An arginine on a loop of the target, met by acidic side chains from both helices of our starting binder, is the landmark of this site. The target is the dTTP/UTP pyrophosphatase of Sphingopyxis alaskensis, and the binder is a 65-residue miniprotein. Every structure and every change in binding here is computed, and none is measured.

The target's sequence is: MPALVLASTSPRRRELLARIGVMPARIAAPEIDETPLKGELPRDYVVRLARGKALAVARAPDEVVLAGDTTVSVGRRILEKPADEPDLRRMLGLLSGRRHHVWSGVCVVGTDGKARVRAVDTIVAFKALSAAEIDAYVASGEGMGKAGGYAIQGRAEAFVRFLSGSHSNVVGLPLFETRALLSSVGIPLG

The starting binder's sequence is: DKELIKLYKNGYGEDESDFKEALEEFKEKVENGEEIEEDDQQDLRNTKEDMLDIKRKLEEAIAKQ

Here is the predicted structure of the unmutated complex.
Amino acid sequence: MPALVLASTSPRRRELLARIGVMPARIAAPEIDETPLKGELPRDYVVRLARGKALAVARAPDEVVLAGDTTVSVGRRILEKPADEPDLRRMLGLLSGRRHHVWSGVCVVGTDGKARVRAVDTIVAFKALSAAEIDAYVASGEGMGKAGGYAIQGRAEAFVRFLSGSHSNVVGLPLFETRALLSSVGIPLG
Amino acid sequence: DKELIKLYKNGYGEDESDFKEALEEFKEKVENGEEIEEDDQQDLRNTKEDMLDIKRKLEEAIAKQ
């Protein structure tokens, strides 16, 4: 049985894997340039980053590598992590009262060195947010450091009136696709 | 509510721009004889559906005025 390397320092991704009984043998912190390319679509962006992160890990012959990348988009516009509080407020305003997309790329590199990639889209619709609701969410600090300015695992789940797709994708790792990819490279699953 | 209508008008304009851009790129690929991939179709579908969703919300908000 190959040893699993998780190429992510995200505690959320480790927690998600634990839900399906997967414990990585080690954690790697791949360093890649995460700057979106000019005109890059959200799907292409997360696929490129997930693939890049997985391939950047120095892999032993008996290891398989899992990497992911997750972003938020409205139309073609990628919403990265907010730069500051005004940027966070701008993002919440963009998401208020409408649907948006959460994209993840997931990449597994098997012992054969071959990359296997999936792109996953989930639609999330927010209620219309009042100024008071935006102020409170900004004050909570939950949105800083998060793509799109929010974390579904916290207070922002109360804003979600509709979700079409994968809740785990919105958290940061689509477990349906991840489980299938891990199975394909010999990781046993429950 | 006038603030909600303003929000939806701005959002509709941005989504319409994204859809028109996606549509123009799609047409260019067809005209150039390029293969149309699933990514191209999904981009066009997503931008169109996002635009239509906020257009409906705008129309609903105006009707309640």

That landmark is Arg76, and the target surrounds it with more arginines, at positions 43, 77, 98 and 99. Edits are always to the binder, and each round is compared with the best design so far, which we call the reference.

Round one, Ser17→Ala with Asp39→Ser and Asp43→Glu, is worth a look, because it improves predicted binding. Position 17, in helix 1, makes no steady contact either way. In helix 2, Ser39 gives up a salt bridge to the target's Arg43 but removes a like charge near its Asp44. The longer Glu43 keeps the salt bridge to the target's Arg76 and now lies against it too. Either could help, though we cannot divide the credit. All three edits enter the reference.

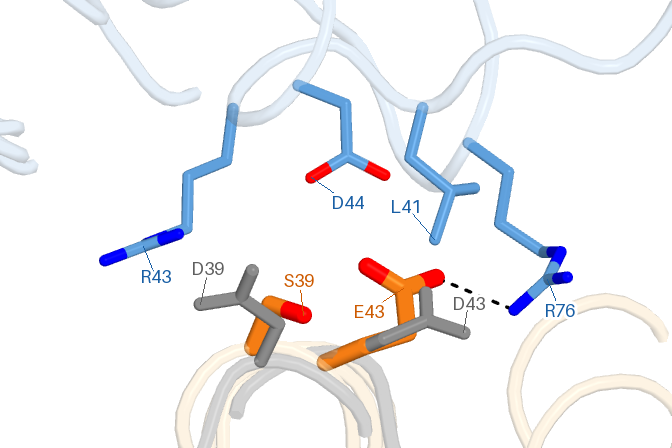
Asp43→Glu and Asp39→Ser beside target Leu41, Arg43, Asp44 and Arg76, with old side chains gray, new ones orange and the target's residues blue. The close-ups each come from a single predicted structure, whose polar contacts are dashed; the text goes by what most predictions agree on, which may be fewer bonds.

In round two, the variant with Glu21→Ile, Glu25→Ser and Glu49→Phe, modelled with the target, is seemingly a much weaker binder. In the reference, Glu21 and Glu25 pair with the target's Arg76, and Glu49 with its Arg99. The variant cannot be placed with confidence, plausibly because none of the replacements can form those salt bridges.

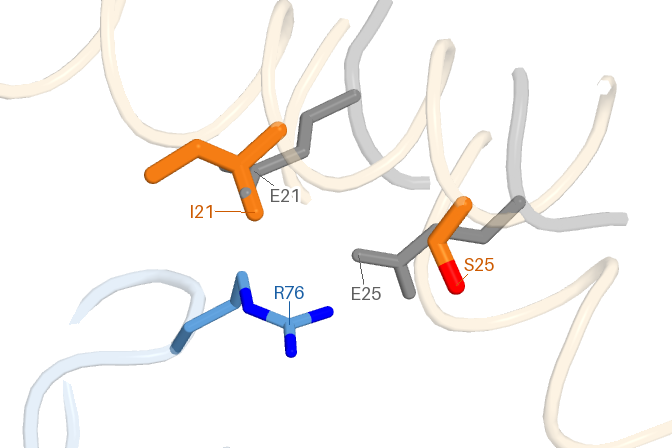
Glu21→Ile and Glu25→Ser near target Arg76.

Round three is Glu49→Lys alone, and relative to the reference it makes the predicted interaction far weaker. The helix 2 salt bridge to the target's Arg99 disappears, and the lysine only grazes that residue. We have swapped attraction for like charges, which probably explains the cost.

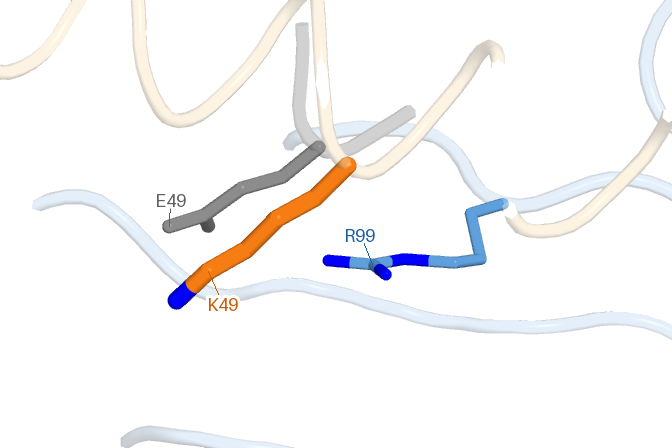
Glu49→Lys near target Arg99.

For round four, Asp18→Glu, the computed result is weaker binding. The aspartate, in helix 1, rests against the target's Arg76. Glutamate reaches the target's Gly75, hydrogen-bonds to the Arg76 backbone and pairs with Arg77, while the binder's Glu21 loses its salt bridge to Arg76. The extra length may disturb a neighbour that matters more than the new contacts.

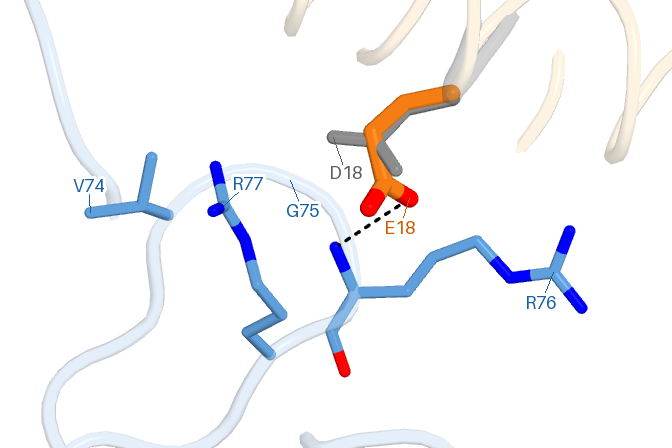
Asp18→Glu beside the target loop from Val74 to Arg77.

Following Gly11→Tyr, Glu43→Asp and Asp50→Leu in round five, we expect the target to be bound worse than by the reference. Tyr11, in helix 1, reaches the target's Leu94 and hydrogen-bonds to the backbone there and at Gly93. Asp43 keeps its salt bridge but loses its packing. Leu50, in helix 2, trades polar bonds with the target's Arg99 and His101 for contact with Val74 and Arg98. The whole binder shifts, so blame is hard to assign.

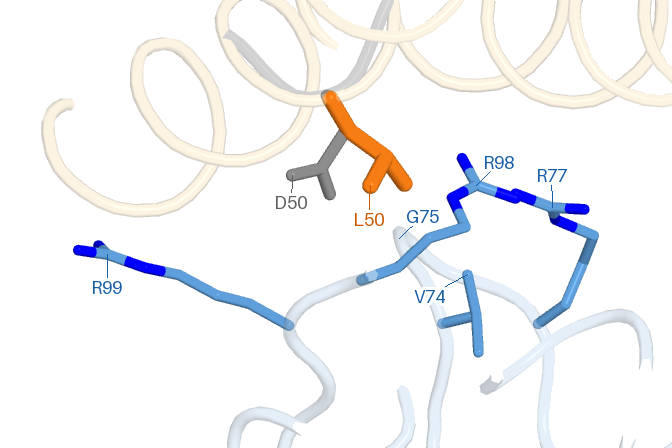
Asp50→Leu among target Val74, Gly75, Arg77, Arg98 and Arg99, with the old binder laid onto the new pose.

With Ala22→Asp, Gln42→Phe and Asp53→Gln in round six, the binder likely ranks far below the reference. Originally, Ala22 just brushes the target's Arg76, Gln42 lies on its Trp103, and Asp53 on its Arg99. Phenylalanine against tryptophan sounds reasonable, but no reliable arrangement emerges, and the old contacts do not tell us why.

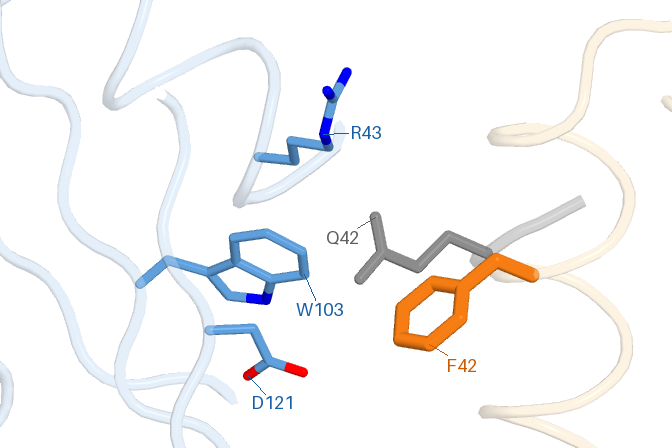
Gln42→Phe near target Arg43, Trp103 and Asp121.

Round seven, Tyr8→Phe with Ala22→Ser and Asp50→Gln, deserves a look, because it severely impairs predicted binding. Tyr8, in helix 1, normally covers the target's Gly97, and Ala22 contributes little contact. Asp50 engages both Arg99 and His101 on a target strand, so losing its charge is my first suspect, but with the binder's placement uncertain that remains a guess.

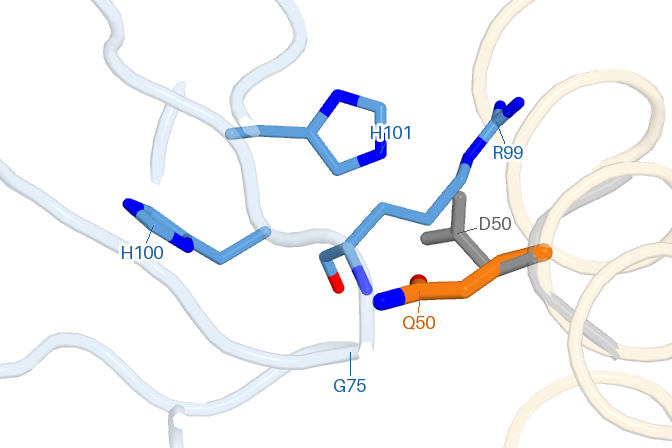
Asp50→Gln near target Gly75, Arg99 and His101, with the variant laid onto the earlier pose.

In round eight, the Asp15→Gln variant appears, as modelled, to be a far weaker binder. Asp15, in helix 1, forms a salt bridge with the target's Arg98. Glutamine is still polar, but longer and neutral, and this one edit leaves no convincing complex. That suggests the charge pair helps hold the helix on the target.

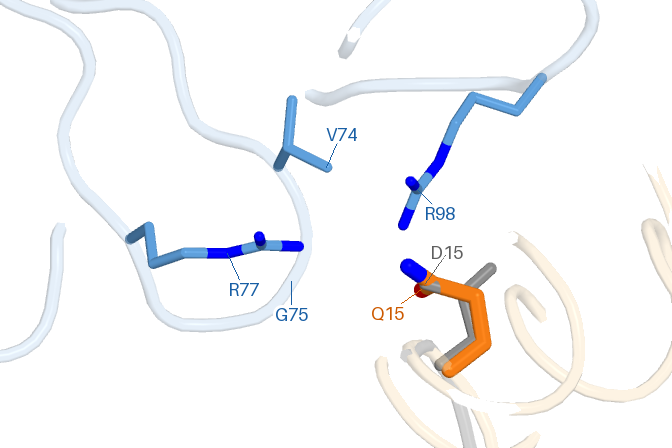
Asp15→Gln near target Arg77 and Arg98, with the variant laid onto the earlier pose.

Round nine combines Leu4→Lys, Glu25→Tyr and Glu38→Leu, which make the predicted interaction weaker than the reference's. Position 4 only skims the target's Ala128 before and after, and Leu38 gains a faint touch on its Arg43. Tyr25 finds no steady partner, and the binder's Asp18 stops resting on the target's Arg76. The loosened grip on that arginine is the likeliest cause.

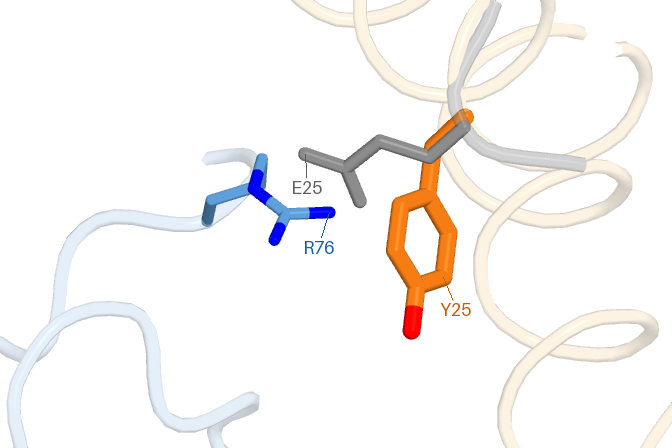
Glu25→Tyr near target Arg76.

Round ten, Leu7→Thr, gives weaker computed binding. This helix 1 leucine sits against the target's Ser96 and Ala128, whereas the shorter, more polar threonine hardly reaches Ser96. The binder's Ile54 settles onto the target's Arg98, apparently without compensating. Even this charged site seems to reward some nonpolar bulk.

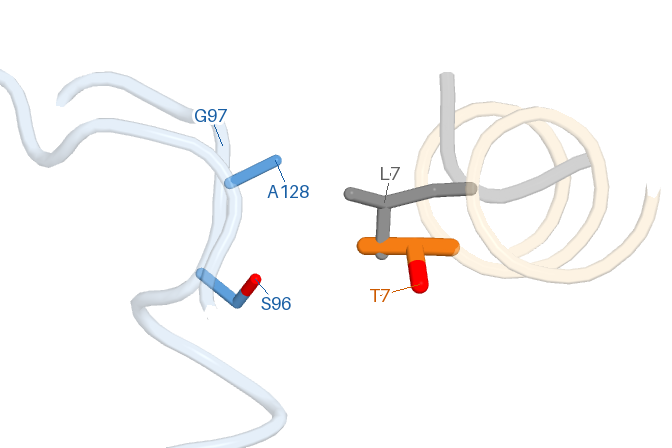
Leu7→Thr beside target Ser96, Gly97 and Ala128.

After Glu25→Asp, Gln42→Phe and Asn46→Leu in round eleven, the target is expected to be bound far worse than by the reference. Aspartate keeps the charge but may fall short of the target's Arg76. Asn46, in helix 2, lies on the target's His101 and hydrogen-bonds to its Asp121, a bond leucine cannot make. Lacking a trustworthy complex, we cannot separate these effects.

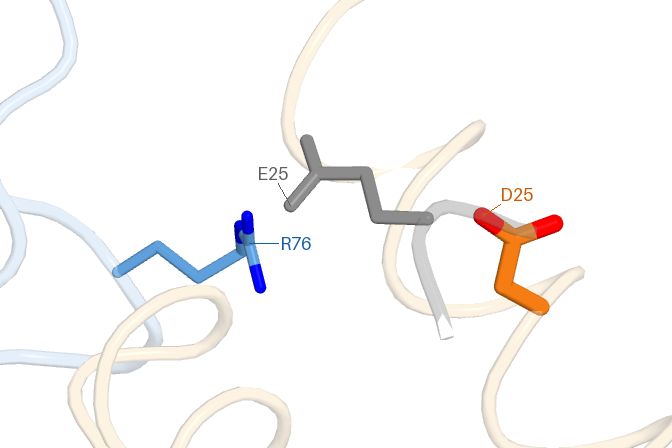
Glu25→Asp near target Arg76, with the variant laid onto the earlier pose.

With Gly11→Lys, Glu14→Asp and Ile54→Lys in round twelve, the binder probably ranks far below the reference, and its position is unresolved. Gly11 and Ile54 both sit at the fringe of the target's Arg98, so two new positive charges there could be repelled. Shortening Glu14 may also strain its salt bridges to the target's Arg77 and Arg98.

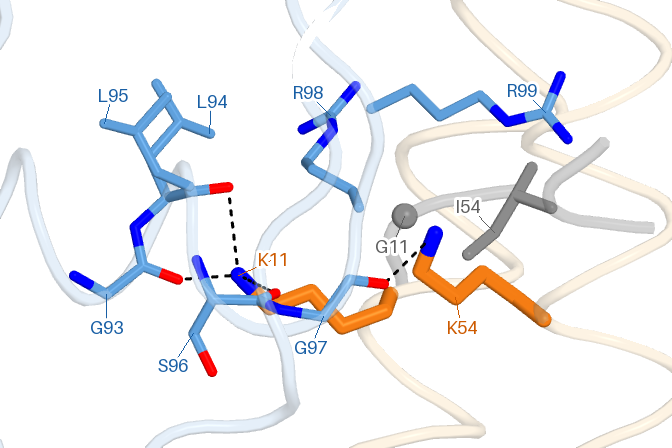
Gly11→Lys and Ile54→Lys beside the target stretch from Gly93 to Arg99.

Round thirteen, Glu25→Phe with Asn46→Ala and Asp50→Leu, merits a look, because it sharply impairs predicted binding. The original side chains make polar bonds to the target's Arg76, Asp121, Arg99 and His101. Three nonpolar replacements can supply none of these, which may be why no dependable binding mode is found.

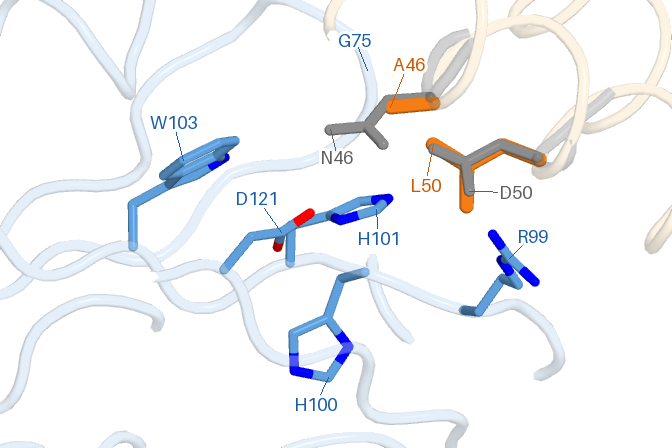
Asp50→Leu and Asn46→Ala near target Arg99, His101, Trp103 and Asp121, with the variant laid onto the earlier pose.

In round fourteen, the modelled variant with Glu21→His, Glu25→Gln and Asn46→Glu looks a much weaker binder, with no settled placement. Two acids that paired with the target's Arg76 are gone, and a new one appears where asparagine bonded to the target's Asp121. Lost attraction and added repulsion could both contribute.

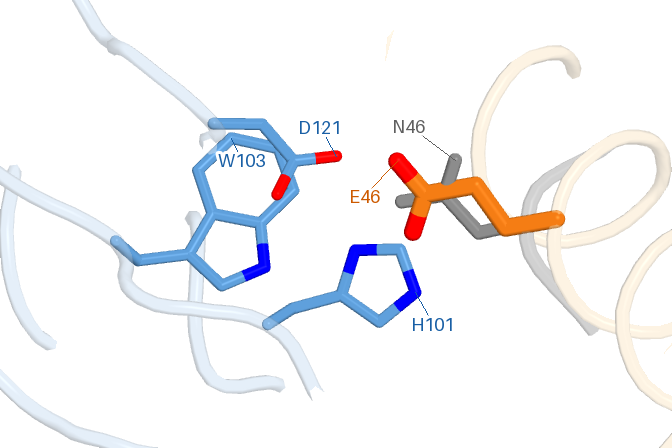
Asn46→Glu near target His101, Trp103 and Asp121, with the variant laid onto the earlier pose.

Round fifteen brings Asp18→Asn, Gln42→Met and Glu43→Asp, making the predicted interaction far weaker than the reference's. Of two acids lying against the target's Arg76, one is neutralised and one shortened, while the glutamine on its Trp103 loses its amide. These look like mild changes, yet the complex becomes uncertain, and the old contacts single out no culprit.

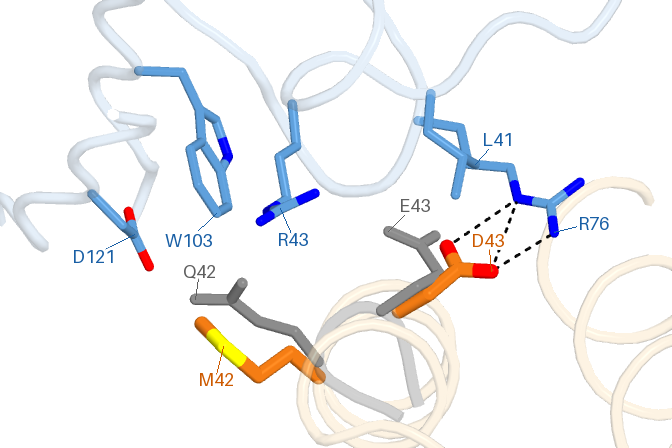
Glu43→Asp and Gln42→Met near target Leu41, Arg43, Arg76, Trp103 and Asp121.

For round sixteen, Glu25→Arg, we compute far weaker binding and no credible docking. The helix 1 glutamate that paired with the target's Arg76 now carries the same charge as its partner. Tyrosine here also lost the salt bridge yet still allowed a defined complex, so repulsion probably adds to the damage.

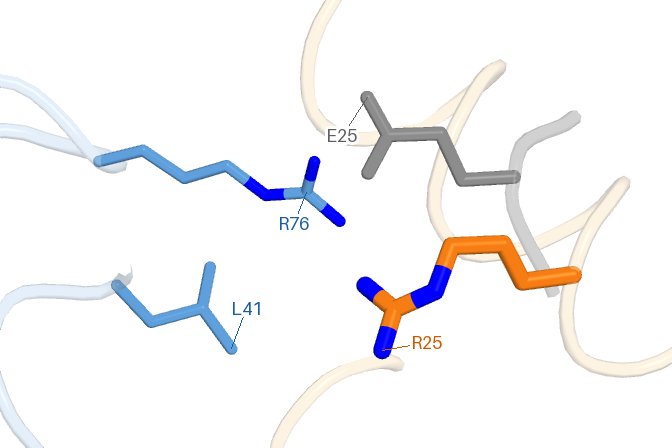
Glu25→Arg near target Leu41 and Arg76.

Following Gly11→His in round seventeen, we expect the target to be bound better than by the reference. Glycine, with no side chain, scarcely meets the target's Arg98. Histidine packs against Leu94 and Arg98 and hydrogen-bonds to the Ser96 backbone, while its own backbone bonds to Arg98. The binder's Leu7 loses contact with the target's Ala128, but filling this space with a polar ring seems to outweigh that. His11 joins the reference.

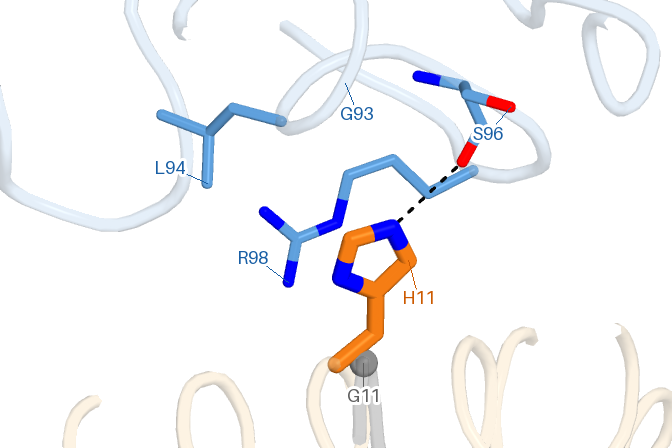
Gly11→His among target Gly93, Leu94, Ser96 and Arg98.

With Glu3→Lys, Lys20→Arg and Asn46→Leu in round eighteen, the binder likely ranks far below this new reference. Positions 3 and 20 have no lasting target contact before or after. Leu46 lies on the target's His101 and Trp103 but forfeits the hydrogen bond to Asp121, and the binder's His11 loses its backbone bond to the target's Arg98. Those bonds may be the cost, though extra positive charge from Lys3 could matter too.

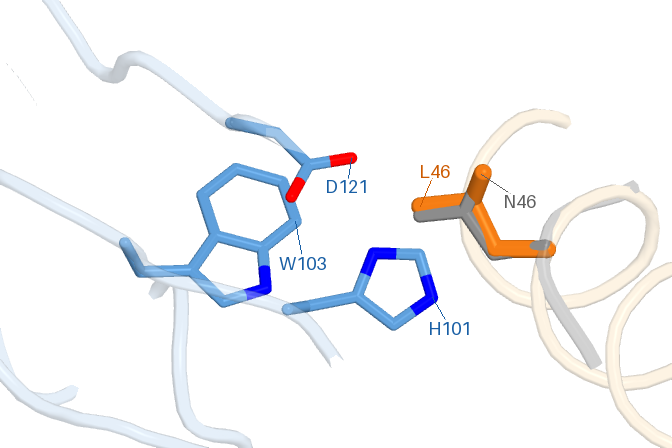
Asn46→Leu beside target His101, Trp103 and Asp121.

The best design overall is therefore the one from round seventeen, carrying Gly11→His, Ser17→Ala, Asp39→Ser and Asp43→Glu. It is predicted to bind far better than the start, with a confidently modelled interface.

Its sequence is: DKELIKLYKNHYGEDEADFKEALEEFKEKVENGEEIEESDQQELRNTKEDMLDIKRKLEEAIAKQ

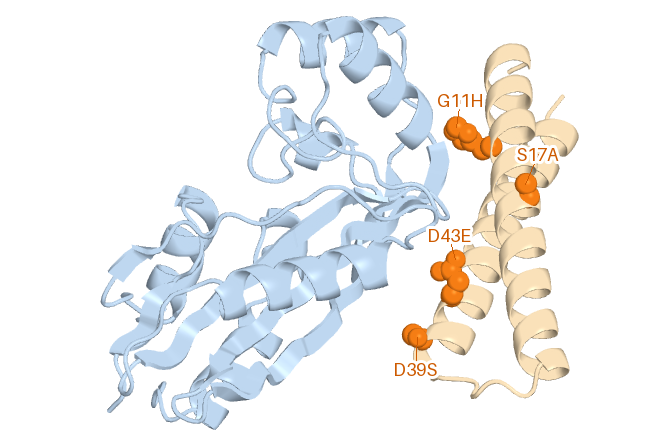
The whole final complex, with the target pale blue, the binder pale orange and side chains that differ from the start as orange spheres.

So what does this target want? The predictions favor acids facing its arginines: binder Glu21, Glu25 and Glu43 around Arg76, Glu14 and Asp15 at Arg98, and Glu49 and Asp50 at Arg99. Single edits support this most directly at binder positions 15, 25 and 49. They also favor the short aspartate at 18, leucine's bulk at 7, and histidine at 11, where it can both pack and bond to the target's backbone.

Less certainly, since these positions change only alongside others, they favor Ser39 near the target's Asp44, Gln42 on its Trp103 and Asn46 bonded to its Asp121. They argue against putting positive charge opposite the arginines, neutralising the paired acids, and trading polar bonds for nonpolar contact along helix 2.